Q: Which surface of the target does the binder cover?

A: A largely helical face, with neighbouring strands and loops, on a DinB-like domain-containing protein from Bacillaceae. The binder is a 94-residue minibinder. Nothing here has been made or tested; structures and binding effects alike are predictions.

Q: The target sequence is: MEKQNILLHYEQSIQWVQKLETLSEEQWRTPIKEGKWSIAEIIGHLIPWDMFIIKDRMPYFFKDIDLPKGPDAQALNDQAASESRVRTKEETIERFADTRKTLLSALQEMNDDLWSKELIIGKSTLSLAAYFQGMVEHDNHHFEQIKNVI

The starting binder is: MDDEEFERALRAFSRLVREIPRRTANLDGREYKQEIEWMVEEFFRRNPEIRKALEEEGYSPEDVVNALLFFFEQGDPDSLSDFLEDLLRRVRRR

Predicted starting complex, target first:
Amino acid sequence: MEKQNILLHYEQSIQWVQKLETLSEEQWRTPIKEGKWSIAEIIGHLIPWDMFIIKDRMPYFFKDIDLPKGPDAQALNDQAASESRVRTKEETIERFADTRKTLLSALQEMNDDLWSKELIIGKSTLSLAAYFQGMVEHDNHHFEQIKNVI
Amino acid sequence: MDDEEFERALRAFSRLVREIPRRTANLDGREYKQEIEWMVEEFFRRNPEIRKALEEEGYSPEDVVNALLFFFEQGDPDSLSDFLEDLLRRVRRR
């Protein structure tokens, strides 16, 4: 159940973000609110977070290794936002979709019995399912921000 | 929920988030999670109307705890602040 709902979210998110190609350049580039990111920056910053999971988390789950805290979020987000401001809308959406498809395939391959097992990441102990539910909530927060302005 | 209740709830939730680092500075693992669970339970005990509204929107106390655990480990303060505000705004519209 939890695995299936998480996989469904990831699958649906690709399709939803691909639909954003119909936005005008103005819609894509205008900050959603004064002092906040544009849609370009919001979608763009998801790419390196997905890459971090693929490269620095997935290979090490359940390998008798304590997992470190995540990267310096501010630095990662600032770099991603900067890159998104110069990337085209079409390239950003394509990179998001390609990266997320890779992550989705890796998650689909994980045995069902692993999803209830606990991980230790930094100071936290949470199940694999809870960890990815957090990613789902992060996505949904940003998708709601976008929905409020389109 | 009226505007005054919403603003009070937002301030209370912001206070909860600001207290987590102090309350958990010397805690790891299960103790860290348990303290956050206790803080969330205390918040909902003091704000039962918010608990009810969040549960009607599909957000259990456990979901809130898991979100806080995730956001603190991700270190994404802009998203955490906006997440809390957006969550409470959805409750307000009810």

Each step changes the template, the best binder so far. What happens to binding with Y32E+D86V?

A: These positions, in binder helices 2 and 5, have no reliable contacts, because the starting design has no well-defined placement on the target. Predicted binding goes down. The variant is also unplaced, so contacts cannot say why.

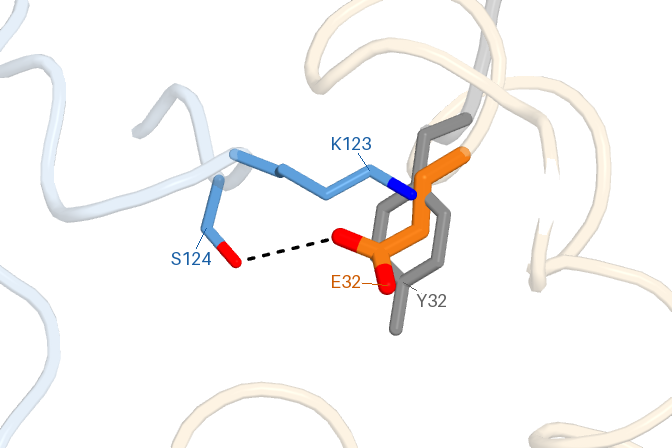
Y32E near target K123 and S124, with the old side chain gray, the new one orange and target residues blue. The close-ups each come from a single predicted structure, whose polar contacts are dashed; some don't hold up in repeat predictions, and the text doesn't count them.

Q: What verdict would you give N66W+L69R?

A: Both sit in helix 4, with no known partners. The prediction is unfavourable. The placement remains uncertain, and neither change can be singled out.

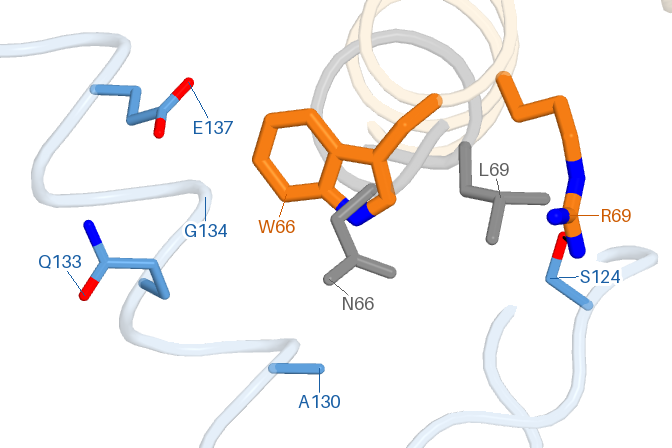
N66W+L69R near target S124, A130, Q133, G134 and E137.

Q: Y59K+F70H: keep or toss?

A: These replace aromatics in a loop and helix 4, their contacts unknown. Toss; predicted binding worsens, again without a dependable structure to explain it.

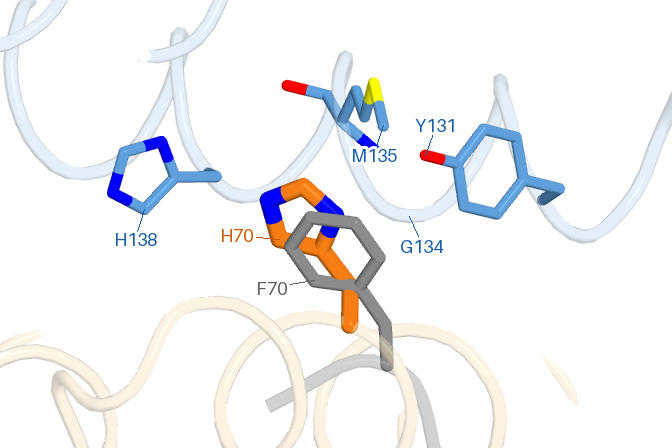
F70H near target Y131, G134, M135 and H138.

Q: Should A25M+D82L be avoided?

A: A25 lies in a loop and D82 in helix 5, neither with an established partner. Yes, modelled binding drops. The larger, greasier side chains produce no clear docking arrangement.

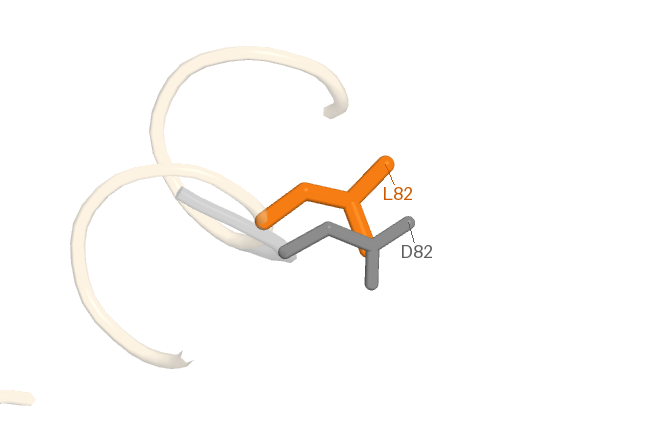
D82L, with the old binder overlaid on the new pose and no target residue close enough to draw.

Q: Can I order L27I without losing binding?

A: This shifts a side-chain branch at a loop position whose contacts are unknown. No, binding is expected to fall. The complex stays unresolved, and the starting design remains the template.

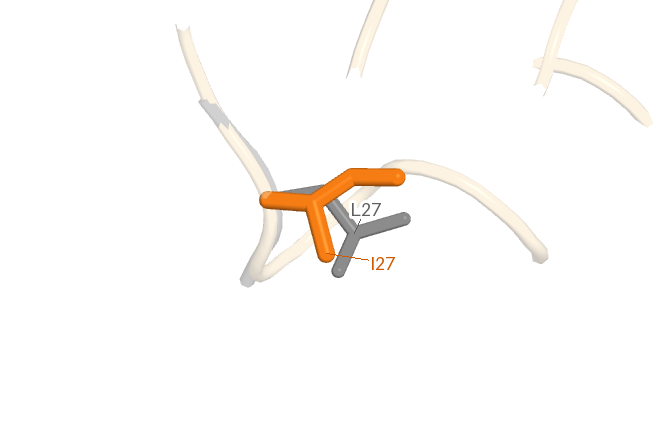
L27I, with no target residue close enough to draw.

Q: Assume S79E is introduced. Is binding predicted to drop?

A: S79, in helix 5, has no assignable contacts. No, binding is predicted to rise, and this becomes the template. The binder now has a credible placement, with E79 hydrogen-bonding to target H45, N77, H138 and H142. The longer, acidic side chain plausibly helps this version settle against the histidine cluster.

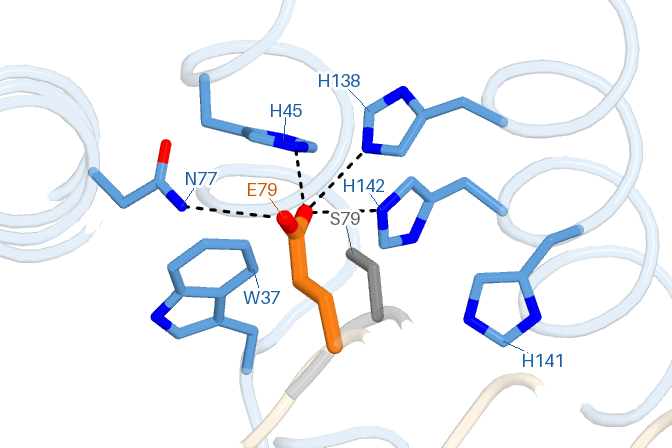
S79E near target W37, H45, N77, H138, H141 and H142.

Q: What happens to binding with R90N?

A: R90, in helix 5, only grazes target E144. Binding likely stays put. Asparagine finds no lasting partner, suggesting a peripheral position. The template keeps R90.

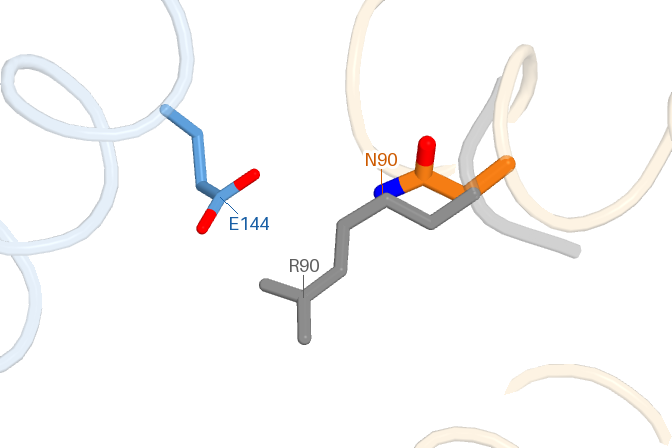
R90N near target E144.

Q: What is the verdict on E73D?

A: E73, in helix 4, forms a salt bridge with target R57 and rests against I121. Favourable; predicted binding goes up, and the change stays. Aspartate retains the bridge but leaves I121, while binder Q74 gains a hydrogen bond to R57. The shorter acid may hold the arginine in a better geometry.

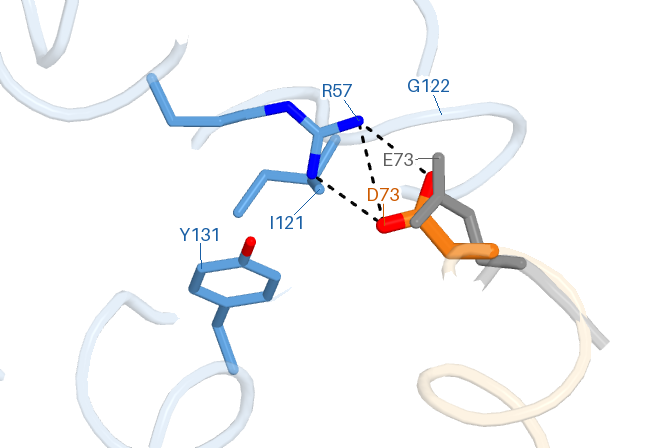
E73D near target R57, I121, G122 and Y131.

Q: F70V: keep or toss?

A: F70, in helix 4, lies against target G134, M135 and H138. Keep; predicted binding improves greatly. Valine contacts Y131, G134 and M135. Binder L69 now reaches target S124 and L126, and binder F71 reaches H141, although binder Y59 and Q74 lose hydrogen bonds. Glycine leaves a shallow patch on the target helix, where a compact hydrophobic residue probably lets the binder sit more snugly.

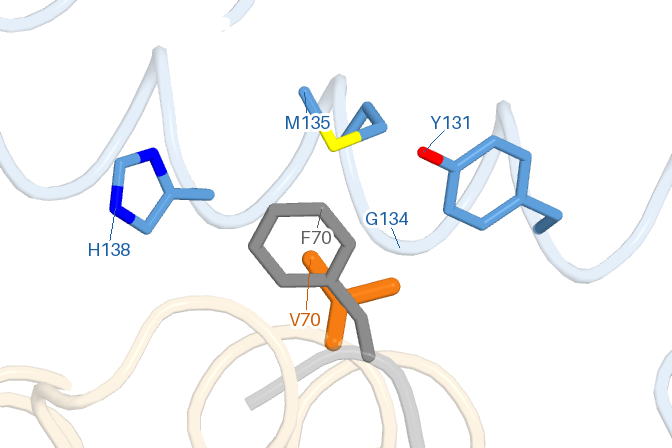
F70V near target Y131, G134, M135 and H138.

Q: Should Q74M be avoided?

A: Binder Q74, in helix 4, touches target W49 and M135 and hydrogen-bonds to H138, with a backbone bond to N77. No, it boosts predicted binding and joins the template. Methionine keeps the backbone bond and nestles against W49, M135 and H138, while binder D76 gains a hydrogen bond to target H45. A flexible, nonpolar chain seems to suit these rings and the neighbouring methionine better than an amide.

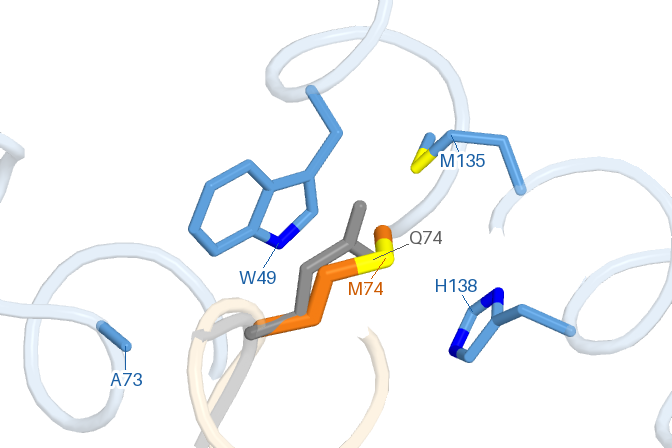
Q74M near target W49, A73, M135 and H138.

Q: Can I order L69A+D82E without losing binding?

A: L69, in helix 4, touches target S124 and L126; D82, in helix 5, pairs with target K36. Yes, binding is expected to improve, and both carry forward. A69 touches only L126, and E82 preserves the salt bridge. Binder R30, N66 and D73 gain contacts with target T125, L126 and G122 respectively, while binder D76 loses H45 and H138. Less bulk may let the target strand approach, or the longer acid may reach K36 more easily; the effects cannot be separated.

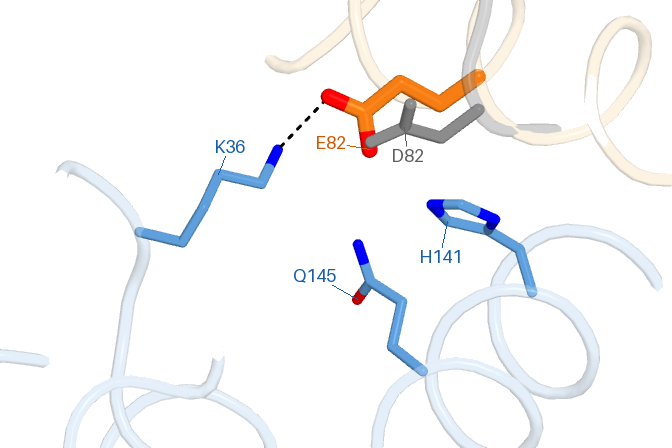
D82E near target K36, H141 and Q145.

Q: Assume D28R+A67L is introduced. Is binding predicted to drop?

A: Loop residue D28 brushes target K123, and A67, in helix 4, has no stable partner. No, it is predicted to rise, and the template takes both. R28 lies against target I120 and L67 against E137, though binder D73 leaves G122. Both longer side chains may fill gaps, but neither is assessed alone.

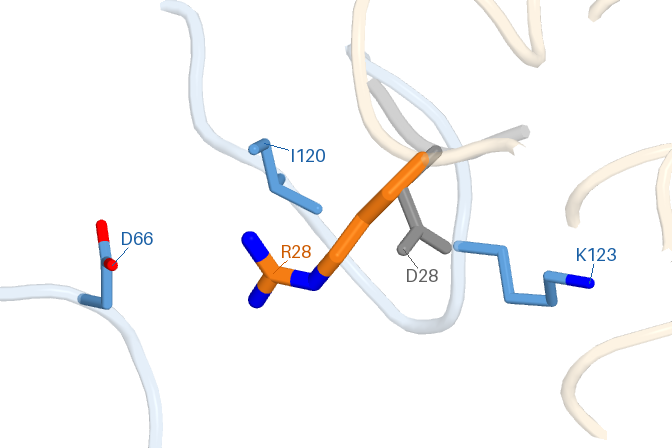
D28R near target D66, I120 and K123.

Q: What happens to binding with L67F+G75P?

A: L67 rests on target E137, and loop residue G75 skims A73 and N77. Predicted binding falls sharply, so both are dropped. F67 still meets E137, and P75 makes only glancing contacts. Despite gains elsewhere, binder R28 leaves target I120, and the backbone bonds from binder R30 to T125 and M74 to N77 disappear. Proline may distort the turn after helix 4, though the bulkier phenylalanine could also be responsible.

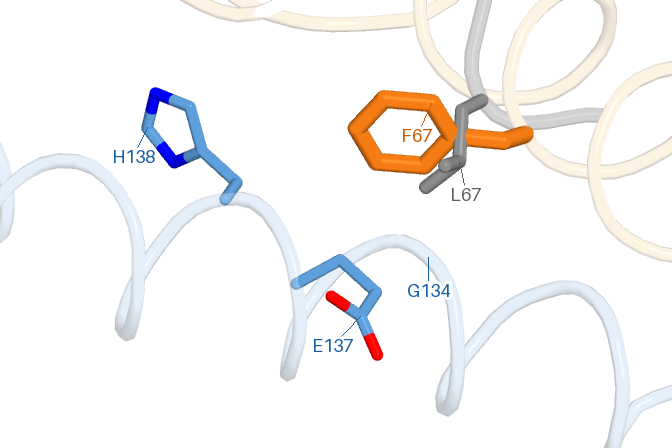
L67F near target G134, E137 and H138.

Q: What verdict would you give D76T?

A: In this template, loop residue D76 hydrogen-bonds to target H138. Unfavourable; predicted binding goes down, and D76 stays. Threonine instead touches the target's Q74. Binder M74 loses its bond to N77, and binder E79 its salt bridge to K36 and backbone bond to H141. A new salt bridge from binder R28 to target D66 is among gains that apparently fail to compensate. Aspartate probably steadies this loop beside the histidines.

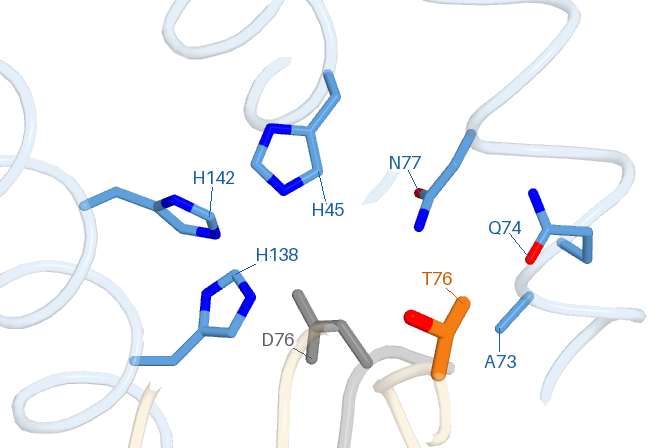
D76T near target H45, A73, Q74, N77, H138 and H142.

Q: E79S: keep or toss?

A: E79 by now pairs with target K36, hydrogen-bonds to H141 and Q145, and touches H142. Either; predicted binding is about the same, so the template keeps E79. Serine only touches H141, while binder D76 gains a hydrogen bond to H142. Glutamate helped the starting design, but the rest of the interface can apparently now manage without it.

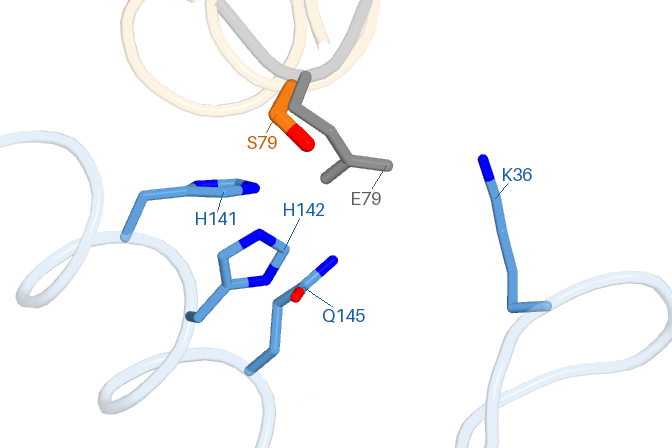
E79S near target K36, H141, H142 and Q145.

Q: Which design is best overall?

A: The one carrying D28R+A67L+L69A+F70V+E73D+Q74M+S79E+D82E. It has a well-defined modelled interface and is predicted to bind far better than the start.

Its sequence is: MDDEEFERALRAFSRLVREIPRRTANLRGREYKQEIEWMVEEFFRRNPEIRKALEEEGYSPEDVVNLLAVFFDMGDPDELSEFLEDLLRRVRRR

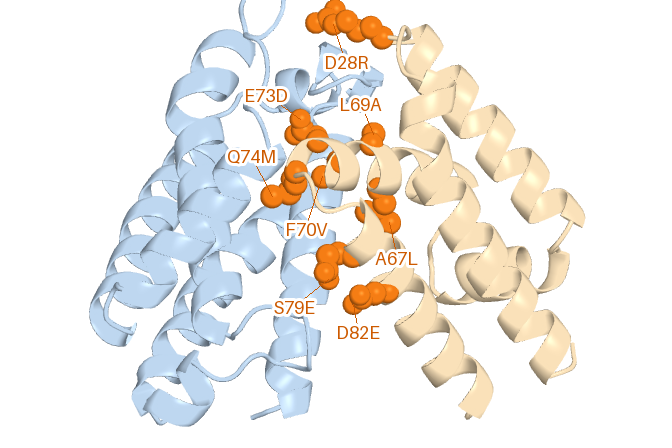
The final complex, with the target pale blue, the binder pale orange and side chains that differ from the start as orange spheres.

Q: What does this target want from a binder?

A: The predictions favor a nonpolar core on binder helix 4: compact V70 against target Y131, G134 and M135, and flexible M74 against W49, M135 and H138. Around it they favor acids, with binder D73 at target R57, D76 at H138 and E82 at K36. Binder E79 helps early but proves replaceable by serine. Binder R28, L67 and A69 extend the interface to target I120, E137 and L126, though their support, like that for E82, comes only from paired changes.

The predictions argue against a bulky ring at binder position 70, a polar amide at 74, threonine at 76, and the combination L67F+G75P.